Side-chain preferences of a minibinder against SP11.6

The surface that the binder covers on its target, SP11.6 from Bemisia tabaci, consists of threonine-rich strands bordered by loops bearing aromatic and basic side chains. The binder is a 94-residue minibinder. All structures and binding effects described here, however plausible, are computed rather than measured.

Target sequence: MLWPDFQEADGWRATIYDDVQHGKTLETLSGGPCQEPKGYNNDKASSINTWGGCVVIYSDYMCKGTNKTMKPGSPHHKDFKLLHFDNVLSSIGPCP

Starting binder sequence: DLLGEVNINLKTGQISISSKEIERVMEGFKKEIKNLIFELAKTKSAEETARIIFLKVREILIKNISKNLEFKPFLGKDQDGDYMLNITVVIIPQ

This is the structural model for those sequences.
């Protein structure tokens, strides 16, 4: 056996990227009512991959401030400038 | 200790990395990995392709960084339906 099966998501999962079109990975966040990027990754994200799920991204810590829903079919997930959300992402949480 | 993440789009071969150390090593292998993805896609499912690509990336990083690494792969689809492979690389304390 070469490795265990692929991991299962426990709740939501999101990978955030410094550049548009999923360029340059910042980090992957998952699960819970609210997660915050590591300090050096705060206010840097320009795109997101939600792994087929739904999350809400927020402009302030603790899932506060301006928010946008990110899910399959949502516009502009590959370019936050088109959402007026470039370089402000400070927290992520689940969809209601 | 998290060393970094490797994200691979299994449709396009795009590789996106969070760690300068991993990026430095992987840069010399990106073309080979992209070619391997395209060749495997001719006959393999996305899951089979992902397993083979994961093993290749693991081999490269163990040989060129450290044998004391743990790897946590995750396979899913992005918002466009492309299969994506995330590999989280963790340092095992000695």
């Amino acid at each position: 056996m070469l490795w265990p099966d692929f991991q299962e998501a426990d709740g939501w999962r999101a990978t955030i990227y410094d550049d548009v079109q999923h360029g340059k990975t910042l980090e992957t966040l998952s699960g819970g009512p609210c997660q915050e990027p590591k300090g050096y990754n705060n206010d840097k994200a320009s795109s997101i991959n939600t792994w087929g799920g739904c999350v809400v991204i927020y402009s302030d810590y603790m899932c506060k401030g301006t928010n946008k829903t990110m899910k399959p079919g949502s516009p502009h997930h590959k370019d936050f400038k088109l959402l007026h959300f470039d370089n402000v992402l400070s927290s992520i949480g689940p969809c209601p | 200790d998290l060393l970094g993440e490797v994200n691979i789009n299994l449709k396009t071969g795009q590789i996106s990395i969070s760690s300068k150390e991993i990026e430095r090593v992987m840069e010399g292998f990106k073309k080979e990995i992209k070619n391997l993805i395209f060749e495997l896609a001719k006959t393999k499912s996305a899951e089979e392709t992902a397993r083979i690509i994961f093993l290749k990336v693991r081999e490269i990083l163990i040989k060129n960084i450290s044998k004391n690494l743990e790897f946590k792969p995750f396979l899913g689809k992005d918002q466009d339906g492309d299969y994506m492979l995330n590999i989280t690389v963790v340092i095992i304390p000695q």

At the outset, binder Glu5, Asn7 and Ser16, on the first two strands, hydrogen-bond to the target around Thr25 and Thr28. The binder's second helix covers target Trp3 and Phe6, its third and fourth strands meet target Trp51, and the loop between them reaches target Thr50 and Lys78. Each trial mutates the working design, meaning the best binder so far, and is compared with it.

The thing to know about the first trial, S16Y with L55W, is that it greatly weakens the predicted interaction. Binder Ser16 hydrogen-bonds to target Thr25 and the Lys24 backbone, whereas binder Leu55 has no stable partner. Tyrosine may be too large for the serine's site, but the mutant yields no reliable complex to inspect.

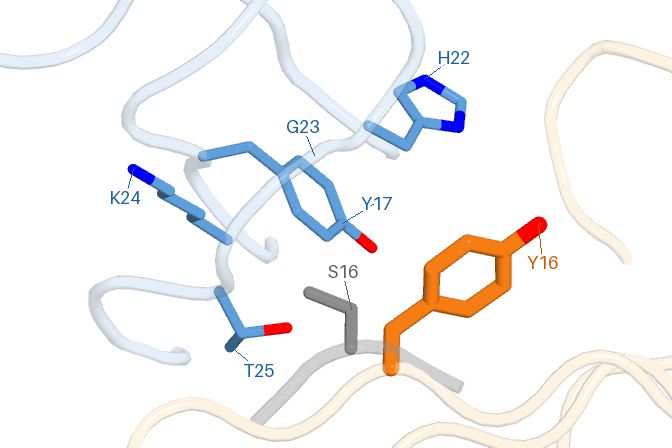
S16Y beside target Tyr17, Lys24 and Thr25, with the old side chain gray, the new one orange and target residues blue. These views use one predicted model apiece and draw its polar contacts as dashes; the text follows the consensus of the predictions, so the two can differ.

On the next prediction, N7Q, S16T, R51V and L75I would make binding much weaker. Binder Asn7 and Ser16 originally hydrogen-bond to target Thr25, while binder Arg51 and Leu75 lie against target Phe6. Altered reach and branching could disturb either patch, although the new contacts cannot be established.

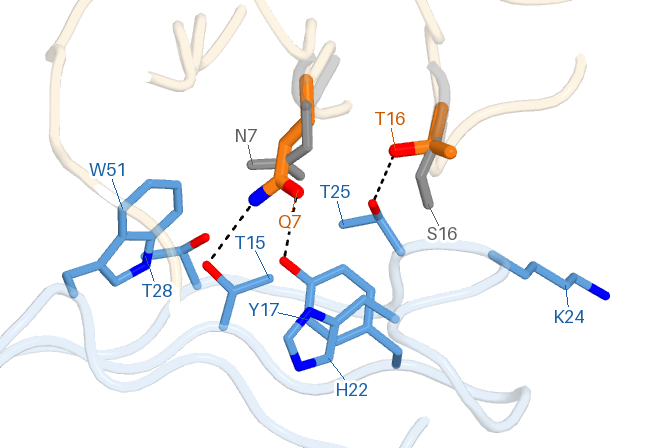
N7Q and S16T near target Tyr17, Thr25 and Thr28.

The third trial evaluates A50Q, P73V, Q79T and N86T, and this binder is predicted to bind far more weakly. Its placement is uncertain. Threonine may be too short to preserve the hydrogen bonds from binder Gln79 to target Thr50 and from binder Asn86 to target Thr28, and the other mutations alter the cover over target Phe6.

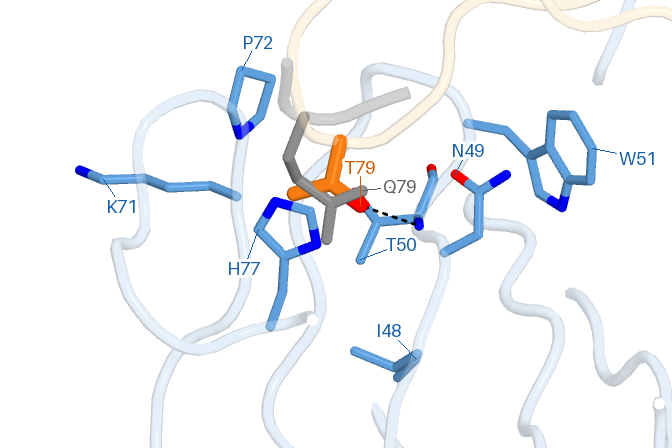
Q79T beside target Ile48, Asn49, Thr50 and His77.

The computed binding outcome for R51Q with D78L, relative to the working design, is a large loss. Binder Arg51 rests on target Trp3 and Phe6, and binder Asp78 on target His22. Both mutations remove a charge beside a ring, but without a dependable model neither can be singled out.

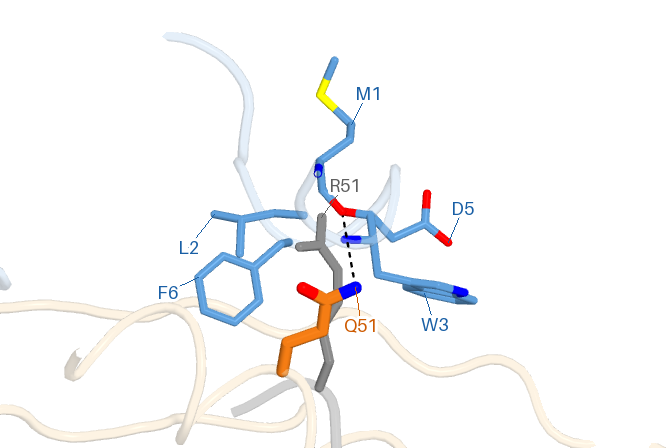
R51Q near target Trp3, Asp5 and Phe6.

Under S16T, A50F, L55M and D80Y, predicted binding is much worse. Tyrosine cannot reproduce the salt bridge from binder Asp80 to target Lys78, and phenylalanine may crowd the place where binder Ala50 meets target Phe6. Both explanations are inferences, since the mutant finds no clear position on the target.

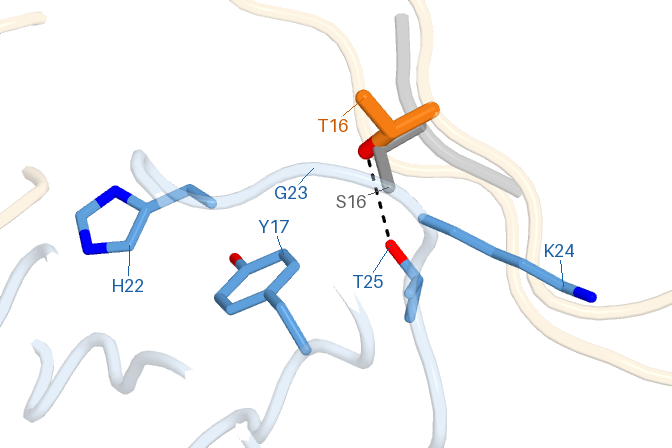
S16T beside target His22, Lys24 and Thr25.

The main point about R51N, K72D, Q79N and D80T is that they sharply weaken the modelled interaction. No trustworthy arrangement emerges. Shorter side chains at binder positions 51, 72 and 79 may fail to reach target Trp3, Gln7 and Thr50, respectively, and position 80 loses the charge that pairs with target Lys78.

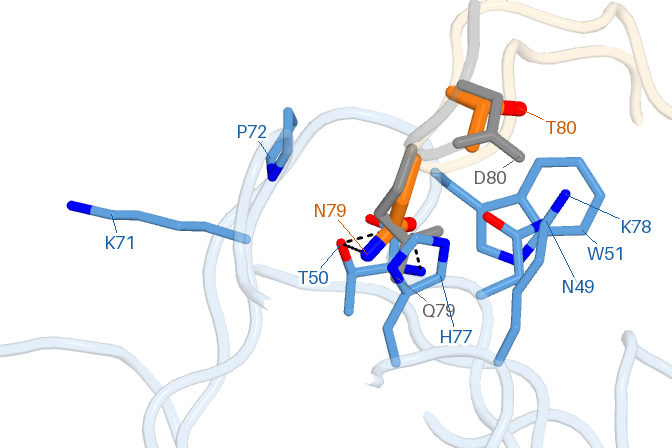
Q79N and D80T near target Thr50, His77 and Lys78.

As predicted, the combination of S16D, E47T, R51I and L55Y would make binding far weaker. Binder Glu47 and Arg51 lay long, flexible chains against target Phe6, which branched replacements may imitate poorly. Aspartate also lacks the hydroxyl that binder Ser16 offers the target backbone. The resulting geometry is unresolved.

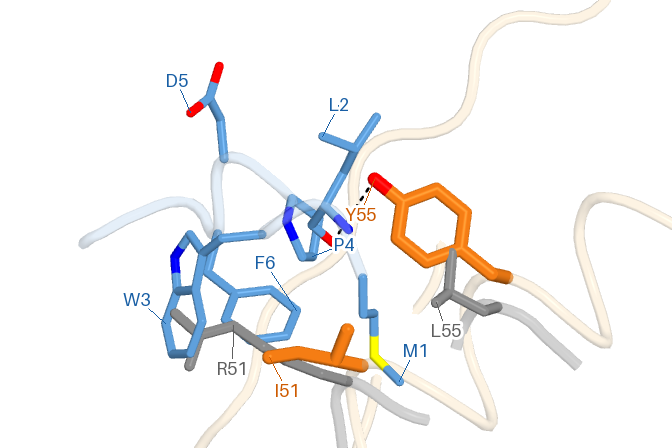
R51I and L55Y near target Trp3, Pro4 and Phe6.

Evaluated next, S16M with A50P gives a binder expected to bind much more weakly than the working design. Methionine removes the hydroxyl facing target Thr25, and proline may distort the binder helix over target Phe6. No credible complex is available to separate these possibilities.

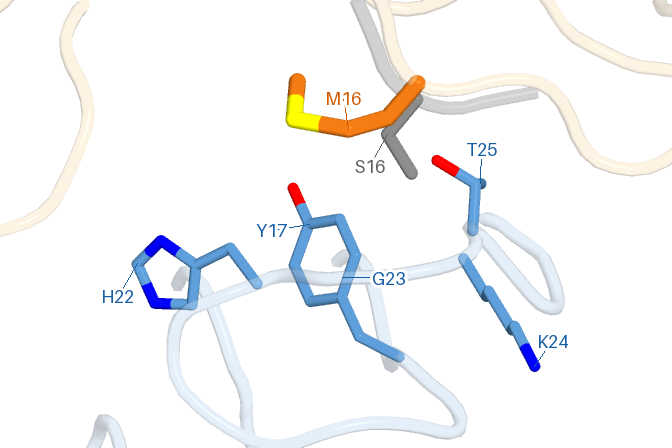
S16M beside target Tyr17, Lys24 and Thr25.

For F54L with Q79E, the predicted binding outcome against the working design is a gain. Binder Leu54 touches target Pro4, where phenylalanine touched Trp3. Binder Glu79 keeps hydrogen bonds to target Thr50 but gives up contact with Ile48 and Pro72, and binder Asn7 now meets target Tyr17. A negative charge may suit the neighbourhood of target His77 and Lys78, though neither mutation is tested alone. Both enter the working design.

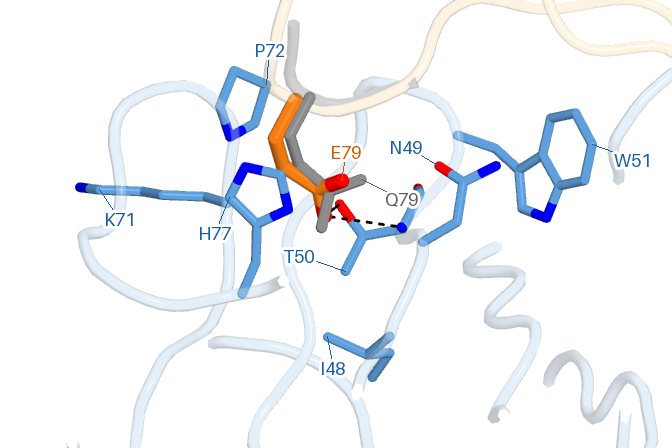
Q79E beside target Asn49, Thr50, Pro72 and His77.

With S16P, L55M, P73D and L85W, computed binding is far worse. Binder Pro16 retains a backbone hydrogen bond to target Thr25 but cannot make the serine's side-chain bonds. Binder positions 50, 73 and 85 all lose target Phe6, position 73 also loses its backbone pairing with target Gln7, and position 55 leaves target Pro4. A new salt bridge from binder Asp82 to target Lys78 apparently cannot compensate.

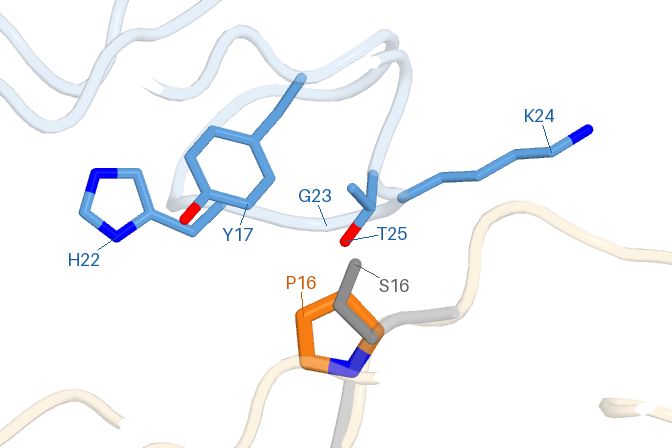
S16P near target Gly23, Lys24 and Thr25.

What matters about R51K, K72G, E79Q and D80E is that together they weaken the predicted interaction. Binder Lys51 lacks the arginine's hydrogen bond to the target Pro4 backbone, and binder Gly72 only grazes target Gln7. However, binder Glu80 preserves the salt bridge to target Lys78, and binder Gln79 adds a backbone bond to target Gly73. The mixed contacts leave the cause unclear.

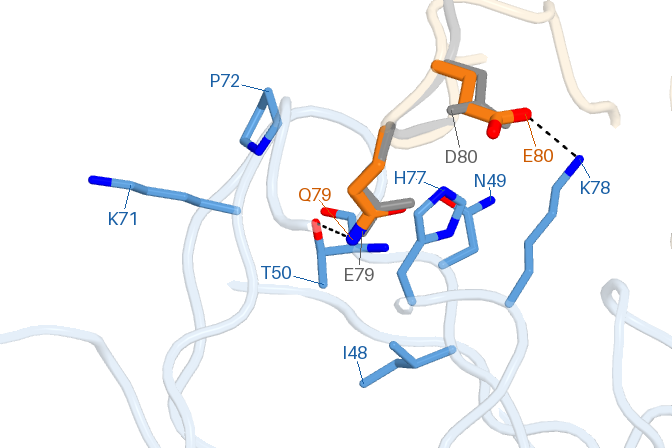
E79Q and D80E near target Thr50, His77 and Lys78.

On this prediction, K72N with P73G would make binding much weaker. Both binder positions keep their contacts with target Gln7, but glycine loses the proline's packing against target Phe6 and may loosen the third strand. New contacts elsewhere, including a salt bridge from binder Arg51 to target Asp5, do not rescue the design.

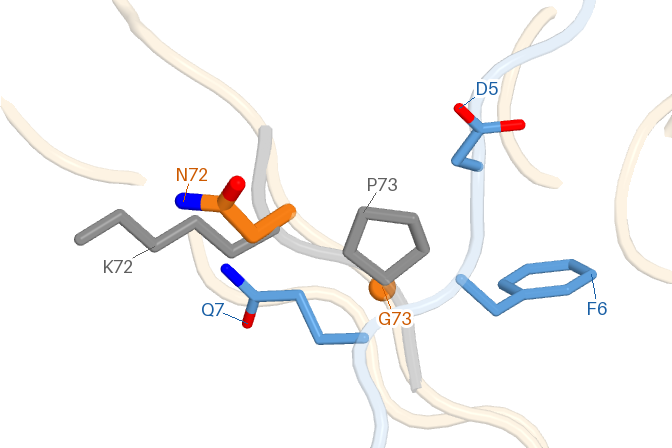
P73G and K72N beside target Asp5, Phe6 and Gln7.

The next trial evaluates E5L, S18L, K72H and L85V, giving a binder predicted to bind far more weakly. Leucine cannot supply the hydrogen bonds of binder Glu5 to target Thr28, and may be too bulky where binder Ser18 meets target Thr25. The other mutations alter contacts with target Gln7 and Phe6, but the model is too uncertain to show how.

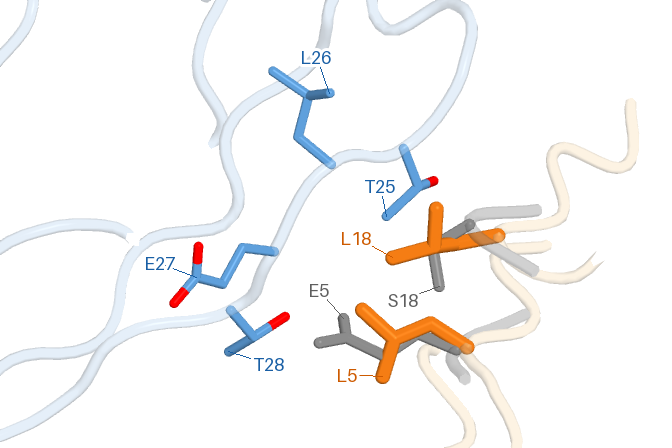
E5L and S18L near target Thr25, Glu27 and Thr28.

Compared with the working design, the modelled binding outcome for K20D, R51K, N86Q and T88M is a gain. Binder Asp20 forms a salt bridge with target Lys24, where the like-charged lysine had no lasting contact. Binder Gln86, longer than asparagine, stays against target Trp51 and hydrogen-bonds to Arg13, Thr15 and Thr28. These additions plausibly explain the gain, since binder Met88 makes no consistent contact and binder Lys51 lets go of target Pro4, but their effects are not isolated. All four mutations are carried forward.

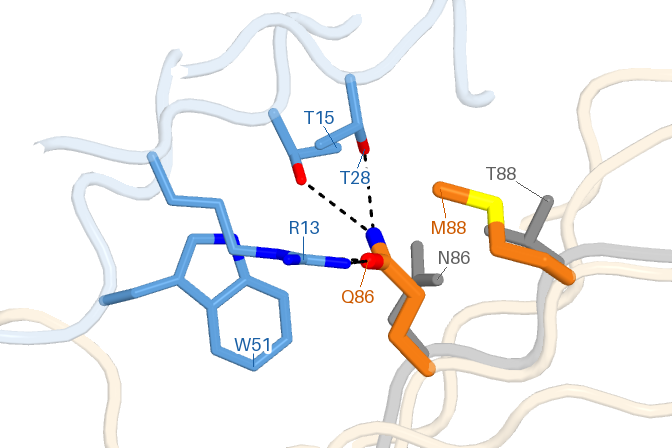
N86Q and T88M near target Arg13, Thr15, Thr28 and Trp51.

Under E5W and E79L, binding is expected to be much worse. Binder Trp5 still touches target Thr28, and binder Leu79 still touches target Thr50, but the glutamates' hydrogen bonds disappear. Hydrophobic contact seems a poor substitute at these polar sites.

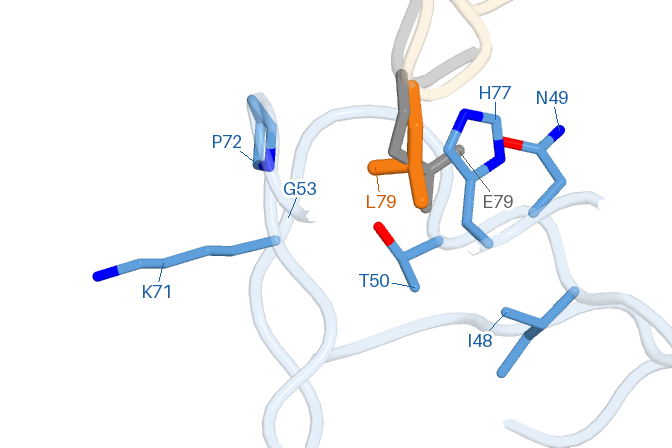
E79L beside target Thr50, Lys71, Pro72 and His77.

The thing to note about Q14K, K51R, F74I and E79D is that they greatly weaken the computed interaction. Binder Phe74 spans target Gln7, Glu8, Ala9, Arg13 and Trp51, whereas isoleucine reaches only Arg13. Binder Lys14 loses the target Gln21 backbone, and binder Arg51 misses target Phe6. Binder Asp79 gains hydrogen bonds to the target backbone, which these losses appear to outweigh.

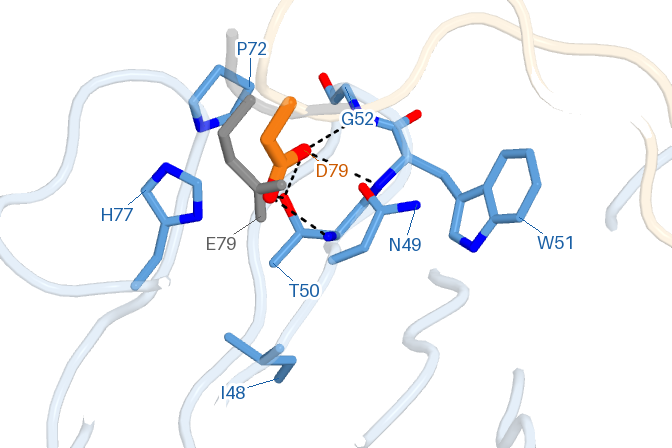
E79D beside target Asn49, Thr50, Trp51 and Gly52.

According to the prediction, S18T with L55V would make binding far weaker. Binder Ser18 sits against target Thr25, and binder Leu55 merely brushes target Pro4. Branching close to the backbone may crowd the loop or strain the helix, but no convincing complex results, and such modest contacts do not explain so large a loss.

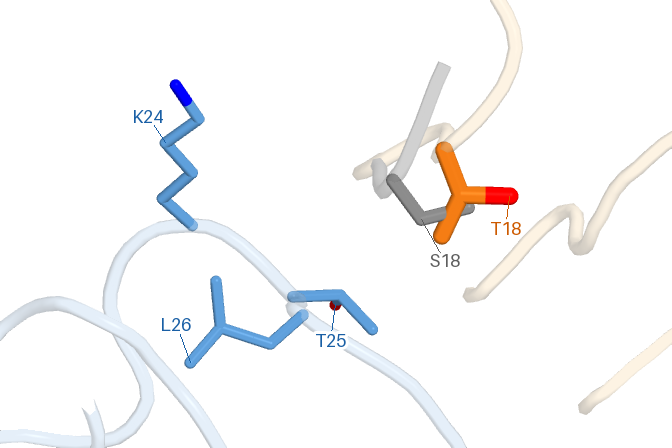
S18T near target Lys24, Thr25 and Leu26.

On evaluation, A50N, K72R, D78M and E79Q give a binder modelled to bind much more weakly. The binder's second helix loses contacts with target Trp3 and Phe6, binder Arg72 leaves target Gln7, and binder Gln79 retains only target Pro72. Although binder Met78 adds contact with target Asn49, the pattern suggests that the interface has partly opened.

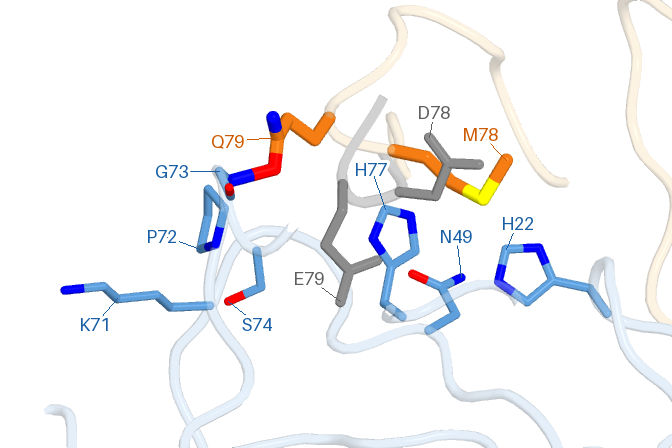
E79Q and D78M near target His22, Asn49, Pro72 and His77.

The best design overall therefore carries K20D, R51K, F54L, Q79E, N86Q and T88M. It is predicted to bind far better than the starting binder, and its interface is modelled with confidence.

Final binder sequence: DLLGEVNINLKTGQISISSDEIERVMEGFKKEIKNLIFELAKTKSAEETAKIILLKVREILIKNISKNLEFKPFLGKDEDGDYMLQIMVVIIPQ

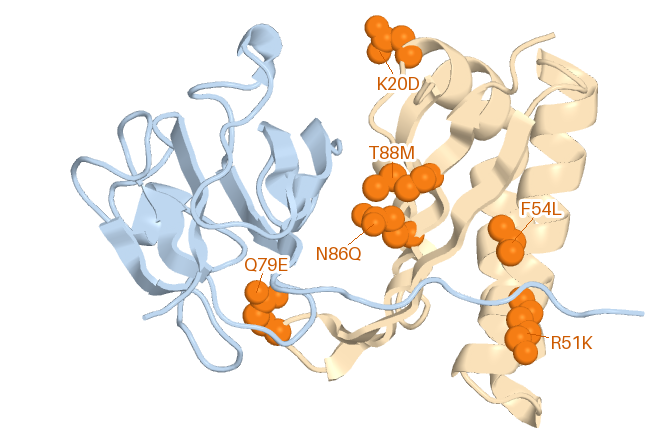
The final complex, with the target pale blue, the binder pale orange and side chains that differ from the start as orange spheres.

Against this target, the predictions favor polar side chains of suitable reach facing the threonines: binder Glu5 and Gln86 at target Thr28, binder Glu79 at target Thr50, and binder Asn7 with small serines at positions 16 and 18 around target Thr25. They also favor acidic residues at binder positions 20 and 80, opposite target Lys24 and Lys78. The target's Trp3, Pro4 and Phe6 are best covered by a binder helix with a small Ala50, a long basic residue at 51 and Leu54, supported by binder Pro73 and Leu75. An aromatic ring at binder position 74 spans the surface from target Gln7 to Trp51.

The predictions disfavor replacing binder Ser16 or Pro73, enlarging Ala50 or Ser18, and exchanging the hydrogen-bonding glutamates for hydrophobic residues. Because every trial combines mutations, these preferences are better supported as a set than at any single position.